# Designing a nanobody against a Bacterial toxin 50 domain-containing protein

Target sequence: MIGARISNKQLRHIKDRQEWIQRGQGSYMESMDDAQKVLDAMHSGDANILGRTKQGHLVVEYDGVTGFNNNPVAGFTDQSTNVFMIKGTAKPSVVPTSPTWKQQ

Starting nanobody, numbered sequentially along the chain: QVQLVESGGGLVQAGGSLRLSCAASGSLSGFSSMGWYRQAPGKQRELVAVILRSGSTIYADSVEGRSTISSDNAKNTVYLQLSSLKPEDTAVYYCNANKLRLSRGTGSIVYWGQGTQVTVSS

All structures here are computed, and every binding outcome is a prediction drawn from a modeled interface rather than a measurement.

## Round 1

Problem: How does the Leu52Phe/Asn96Lys variant compare in predicted affinity with the starting nanobody, our first template?

Solution: It matches the template closely and is not kept. In CDR2, Leu52 rests against target Gly51 and Arg52, and the larger Phe also reaches Ile49 and Leu58. In CDR3, Asn96 only grazes target Gly45, whereas Lys hydrogen-bonds to the backbone of Gly45 and Ala47. Binder Val50 loses contact with target Ile49, which may offset these additions.

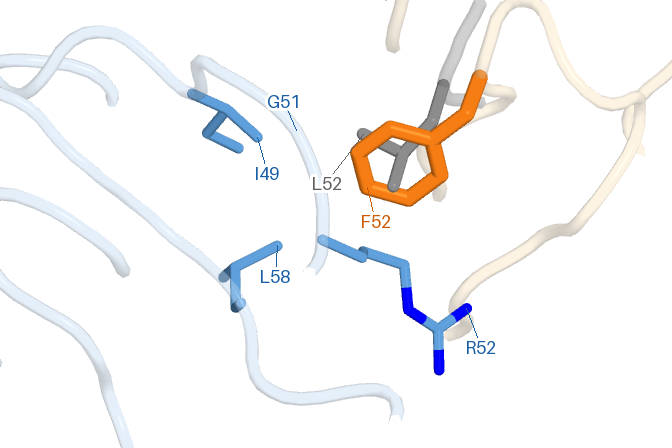
Leu52Phe beside target Ile49, Gly51, Arg52 and Leu58, with the old side chain gray, the new one orange and target residues blue. In every panel, a dashed line is a polar contact in that particular model; the discussion ignores those that don't recur across predictions.

## Round 2

Problem: Give a verdict on Leu100Arg: is predicted binding tighter, looser or the same?

Solution: Tighter, and this variant becomes the template. Leu100 in CDR3 has no lasting contact with the target. Arg lies against target Leu50, forms a salt bridge with Glu61 and hydrogen-bonds to the backbone of Pro99 and Trp101. Its long stem and positive tip probably suit this mix of hydrophobic and acidic neighbors.

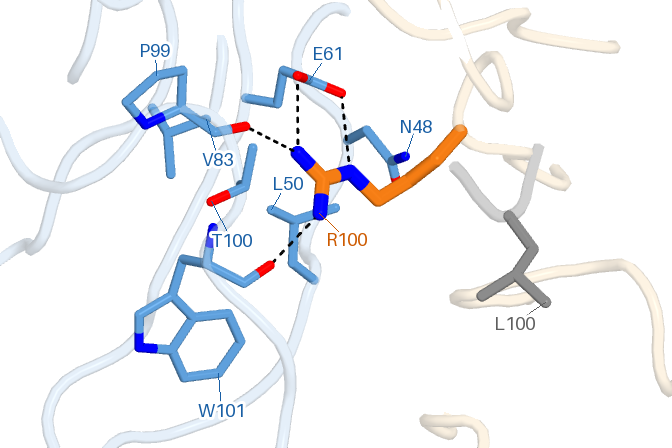
Leu100Arg near target Leu50, Glu61, Pro99 and Trp101, with the old binder laid onto the new pose.

## Round 3

Problem: True or false: Ser56Gly/Thr106Arg is predicted to cost the binder some binding.

Solution: False; it gains in the model, and both substitutions enter the template. Ser56 in CDR2 brushes target Arg52, while Gly makes no stable contact. Thr106 in CDR3 skims target Glu61, Asp63, Asn82 and Pro99, and Arg skims only Asp63. These contacts do not explain the gain. Extra positive charge near acidic residues could help, but neither substitution is tested alone.

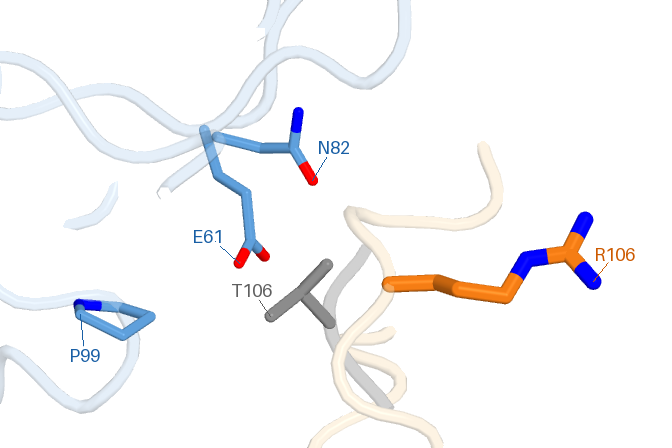
Thr106Arg near target Glu61, Asn82 and Pro99.

## Round 4

Problem: Where does Ser32Gly/Gly105Asp stand against the template in predicted affinity?

Solution: It falls far short. Ser32 in CDR1 hydrogen-bonds to target Asn48, and Gly has no side chain to do so. CDR3 position 105 stays clear of the target as either Gly or Asp. Binder Leu52 also loses contact with target Ile49. The missing hydrogen bond is a plausible cause, though replacing a flexible loop glycine could matter too.

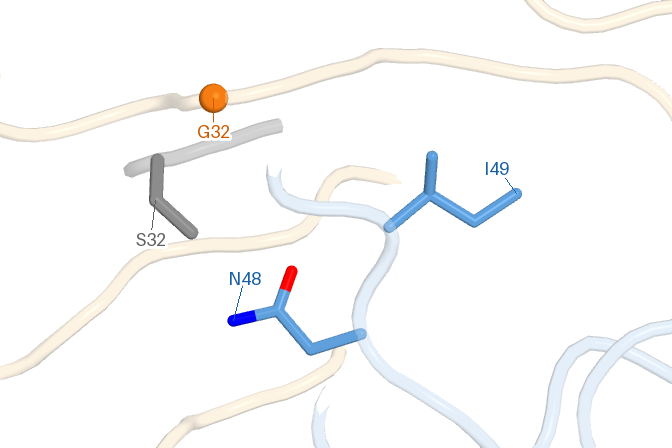
Ser32Gly beside target Asn48 and Ile49.

## Round 5

Problem: Is Ser33Gln expected to bind more tightly, more loosely or the same?

Solution: Much more loosely. Ser33 in CDR1 hydrogen-bonds to target Asn48. Gln instead presses against Asn48 and Ile49 and bonds to the Ile49 backbone. Meanwhile, binder Ser108 loses its hydrogen bonds to target Asn48 and Glu61, and binder Arg100 loses its bond to Trp101. The longer side chain seems to disturb a polar network that Ser fits.

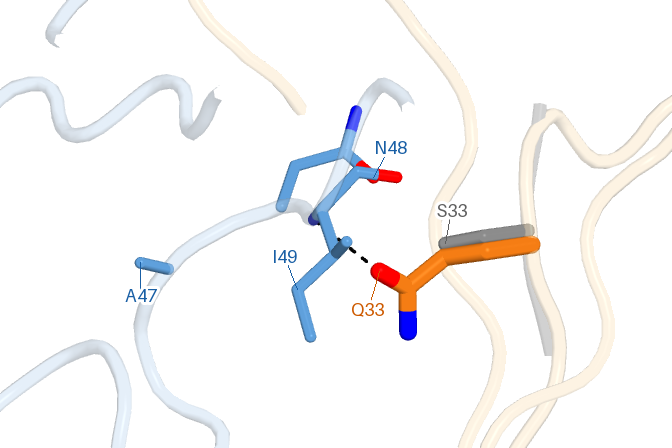
Ser33Gln beside target Ala47, Asn48 and Ile49.

## Round 6

Problem: True or false: Leu52Pro/Asn98Ile would lower predicted binding.

Solution: True, the model loses binding. Leu52 in the template sits against target Ile49, while Pro only grazes Ile49, Leu50 and Gly51. CDR3 position 98 contacts target Asn48 as either Asn or Ile. Binder Ser54 gains contacts with target Leu50 and Gln103, but binder Arg100 and Ser108 give up some of theirs. Proline's short, rigid ring may reshape CDR2, although either substitution could be responsible.

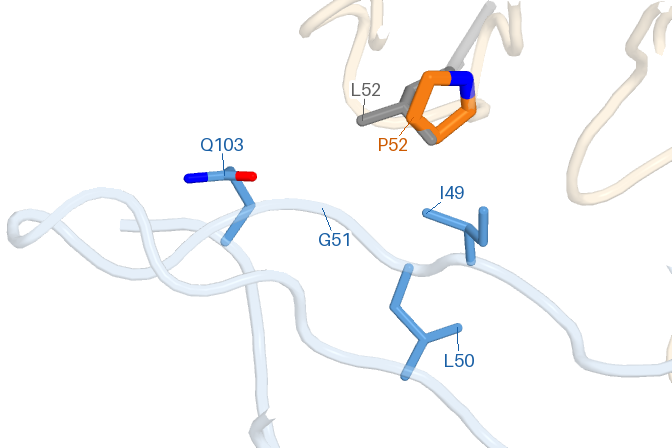
Leu52Pro near target Ile49, Leu50, Gly51 and Gln103.

## Round 7

Problem: How does Ile58Ser/Asn98Tyr compare with the template in modeled affinity?

Solution: It falls well below it. Ile58 in CDR2 makes hydrophobic contact with target Leu58, which the small, polar Ser scarcely reaches. Tyr98 extends beyond target Asn48 to Ala47 and Ile49 and hydrogen-bonds to the backbone of Gly45 and Ala47, while binder Asn96 loses its own bond to Gly45. The lost hydrophobic contact may outweigh what Tyr adds, but Tyr could also be crowding its neighbors.

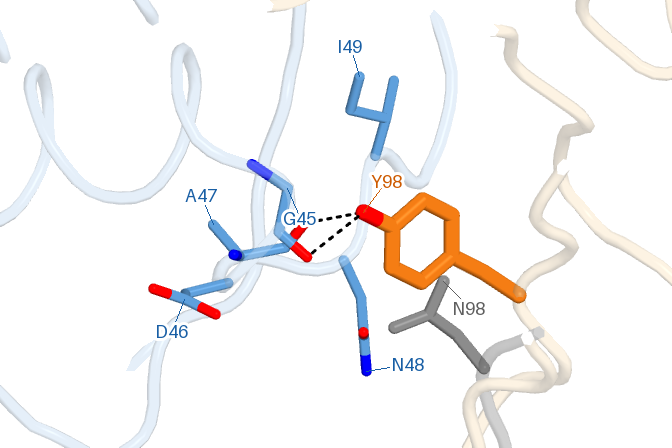
Asn98Tyr beside target Gly45, Ala47, Asn48 and Ile49.

## Round 8

Problem: What is the predicted verdict on Arg100Tyr: tighter, looser or the same?

Solution: Far looser. Tyr keeps the contact with target Leu50 and the bond to the Pro99 backbone, but it merely leans on Glu61, where Arg forms a salt bridge. The bond to target Trp101 goes, as does the one from binder Ser108 to target Asn48. This suggests that bulk cannot replace positive charge here.

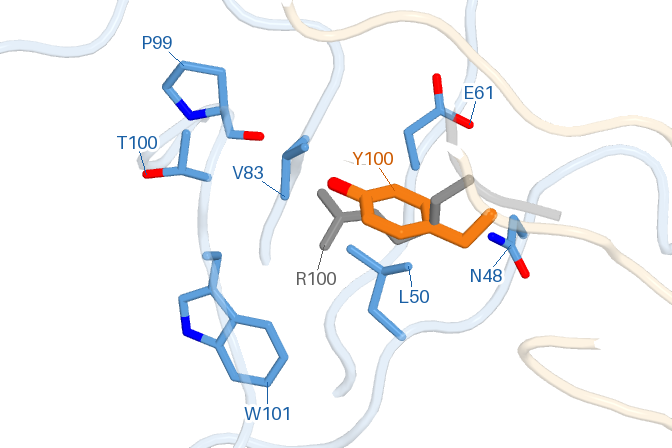
Arg100Tyr near target Leu50, Glu61, Pro99 and Trp101.

## Round 9

Problem: True or false: Asn96Thr/Asn98Thr is expected to weaken binding.

Solution: True, and the predicted loss is large. Asn96 in the template hydrogen-bonds to the backbone of target Gly45, whereas Thr makes no lasting contact, perhaps because it is shorter. Thr98 still touches target Asn48, as Asn does. Binder Ser33 shifts its hydrogen bond from target Asn48 to Ile49, hinting at a wider rearrangement that cannot be assigned to either substitution.

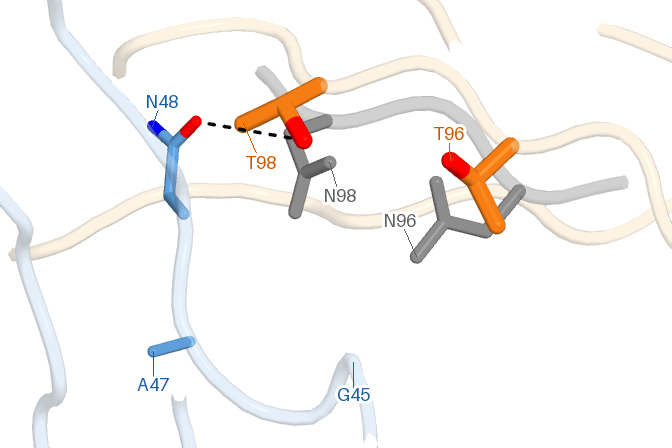
Asn96Thr/Asn98Thr near target Gly45, Ala47 and Asn48.

## Round 10

Problem: How does Ser32Arg/Ser108Asp measure up to the template in predicted affinity?

Solution: It falls far short, and its modeled pose is too uncertain for new contacts to be described. In the template, both serines hydrogen-bond to target Asn48, and Ser108 in CDR3 also bonds to Glu61 and, through its backbone, Asp63. Arg may be too bulky, and Asp may be repelled by those acidic residues, but both ideas are conjecture.

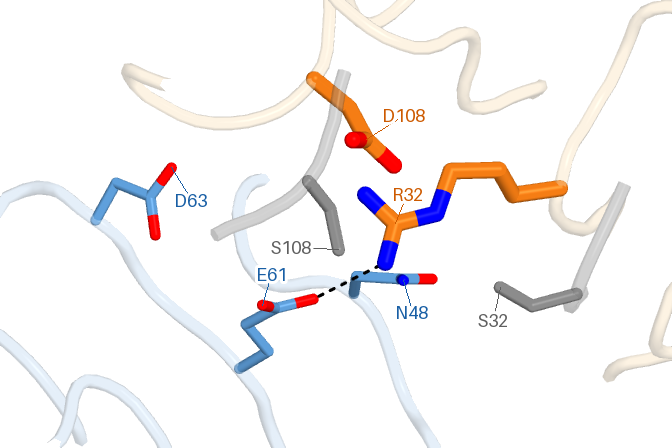
Ser32Arg/Ser108Asp with target Asn48, Glu61 and Asp63.

## Round 11

Problem: Tighter, looser or the same: what is predicted for Ile58Met/Arg100Ile?

Solution: Much looser. Met58 preserves the contact with target Leu58 and adds target Met1. Ile100, however, gives up all of Arg's contacts, including the salt bridge to target Glu61. Binder Ser32 and Ser33 also switch their bonds from target Asn48 to the Ile49 backbone. Given Round 8, losing Arg is the likelier cause.

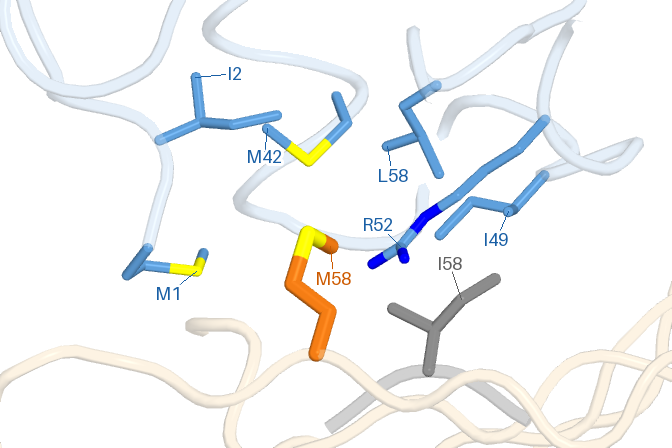
Ile58Met near target Met1, Ile49, Arg52 and Leu58.

## Round 12

Problem: True or false: Asn98His/Ser103Gly would cost the binder some predicted affinity.

Solution: False; predicted affinity rises, and both substitutions join the template. Asn98 touches only target Asn48. His adds contact with Ala47 and hydrogen-bonds to the backbone of Gly45 and Ala47. CDR3 position 103 stays off the target before and after. Binder Arg104 now meets target Thr100, while binder Arg100 loses its bonds to the target backbone but keeps its salt bridge. His may fit this loop well, though Tyr makes similar bonds in Round 7, and Gly103 could help by loosening CDR3.

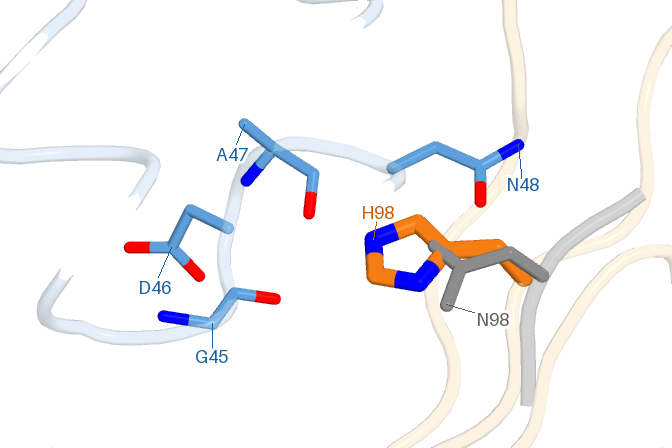
Asn98His beside target Gly45, Asp46, Ala47 and Asn48.

## Round 13

Problem: How does the predicted affinity of Arg53Ser/His98Phe compare with the template's?

Solution: It is about level, so the template stands. CDR2 position 53 has no stable target contact as Arg or Ser. Phe98 cannot form the hydrogen bonds of His, but it lies along the target from Gly45 to Asn48. Broader ring contact may compensate, which suggests that those bonds are not essential.

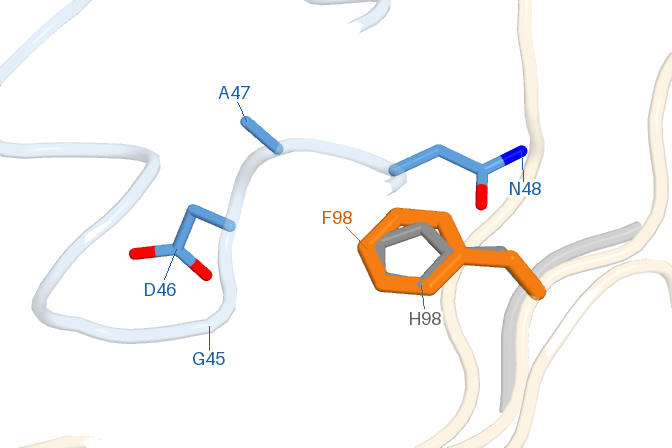
His98Phe beside target Gly45, Asp46, Ala47 and Asn48.

## Round 14

Problem: Give a verdict on Arg100Glu: is modeled binding tighter, looser or the same?

Solution: Looser. The salt bridge and the contact with target Leu50 give way to a negative charge close to target Glu61. Binder Ser108 also loses its hydrogen bonds to target Asn48 and Glu61. Repulsion is a likely contributor, in keeping with a preference for positive charge at this position.

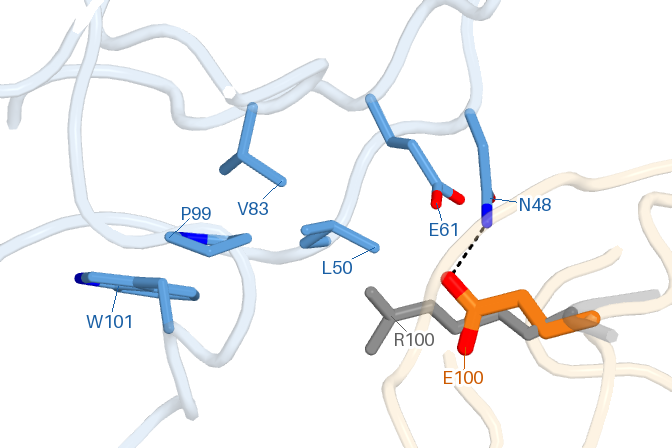
Arg100Glu near target Asn48, Leu50 and Glu61.

## Round 15

Problem: True or false: Ile58Val/Arg104His is predicted to reduce binding.

Solution: False; predicted binding is retained at about the same level, and the template is unchanged. Val58 contacts target Leu58 as Ile does, and His104 in CDR3 contacts target Thr100 as Arg does. A slightly smaller hydrophobic side chain appears sufficient at 58, and 104 does not seem to need a full positive charge.

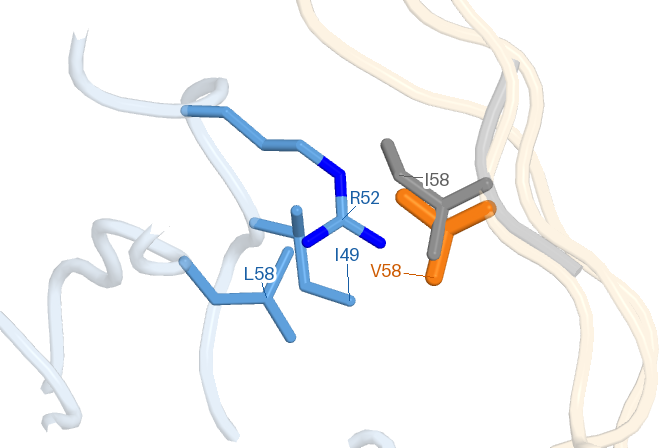
Ile58Val near target Ile49, Arg52 and Leu58.

## Round 16

Problem: Where does Ser108Ile stand relative to the template in predicted affinity?

Solution: It falls short. Ile keeps the hydrogen bond from its backbone to target Asp63 and rests against Glu61 and Asp63, but it lacks the hydroxyl for bonding to Asn48 and Glu61. Binder Arg100 and Arg104 also lose contact with target Leu50 and Thr100, respectively. A hydrophobic side chain seems poorly suited to this polar patch.

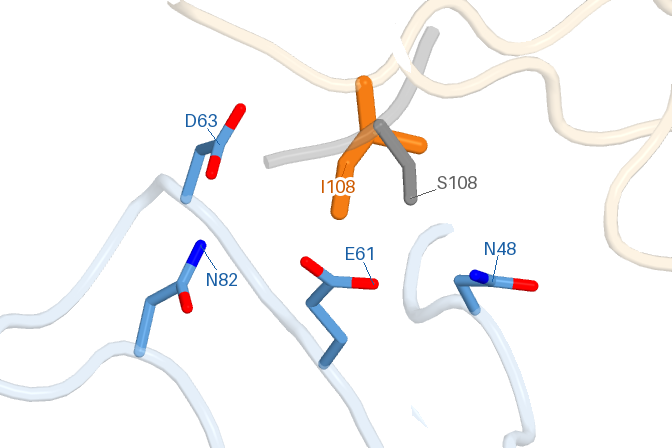
Ser108Ile near target Asn48, Glu61, Asp63 and Asn82.

## The final design

The best design is the Round 12 template, Ser56Gly/Asn98His/Leu100Arg/Ser103Gly/Thr106Arg. It is predicted to bind far better than the starting nanobody, and its interface is modeled with confidence.

Final sequence: QVQLVESGGGLVQAGGSLRLSCAASGSLSGFSSMGWYRQAPGKQRELVAVILRSGGTIYADSVEGRSTISSDNAKNTVYLQLSSLKPEDTAVYYCNAHKRRLGRGRGSIVYWGQGTQVTVSS

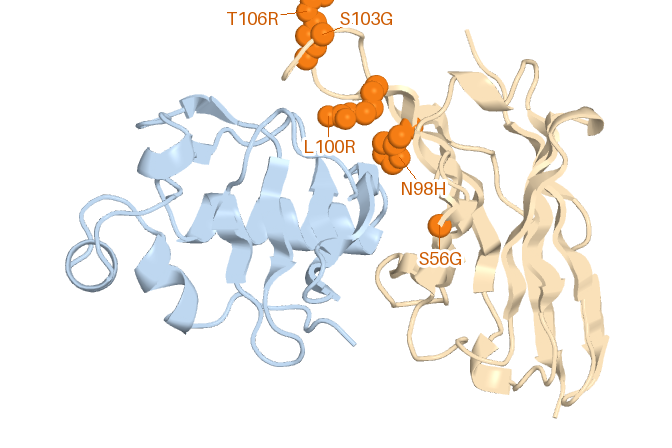
The final complex, with the target pale blue, the binder pale orange and side chains that differ from the start as orange spheres.

## What this target wants from a binder

The predictions most clearly favor Arg at binder position 100, against target Leu50 and Glu61. They also favor small polar side chains around target Asn48, supplied by binder Ser33, Ser108 and probably Ser32.

Along the target's Gly45 to Asn48 stretch, the favored designs have Asn at binder position 96 and a ring, His or Phe, at 98. Hydrophobic side chains appear to suit binder position 52 (Leu or Phe), near target Ile49, and position 58 (Ile or Val), near target Leu58. Most of this evidence comes from paired substitutions and is less certain, as are the individual contributions of binder Gly56, Gly103 and Arg106.

Framework residues Tyr37, Arg45, Leu47 and Trp112 meet the target from His43 to Asp46, and binder Asp61 meets target Met1. None is varied here, so their preferences are unknown.

The predictions argue against neutral or acidic replacements for binder Arg100, a longer side chain at 33 and a hydrophobic one at 108. Pro at 52, Ser at 58, Thr at 96 and Gly or Arg at 32 also call for caution, although each appears only alongside another substitution.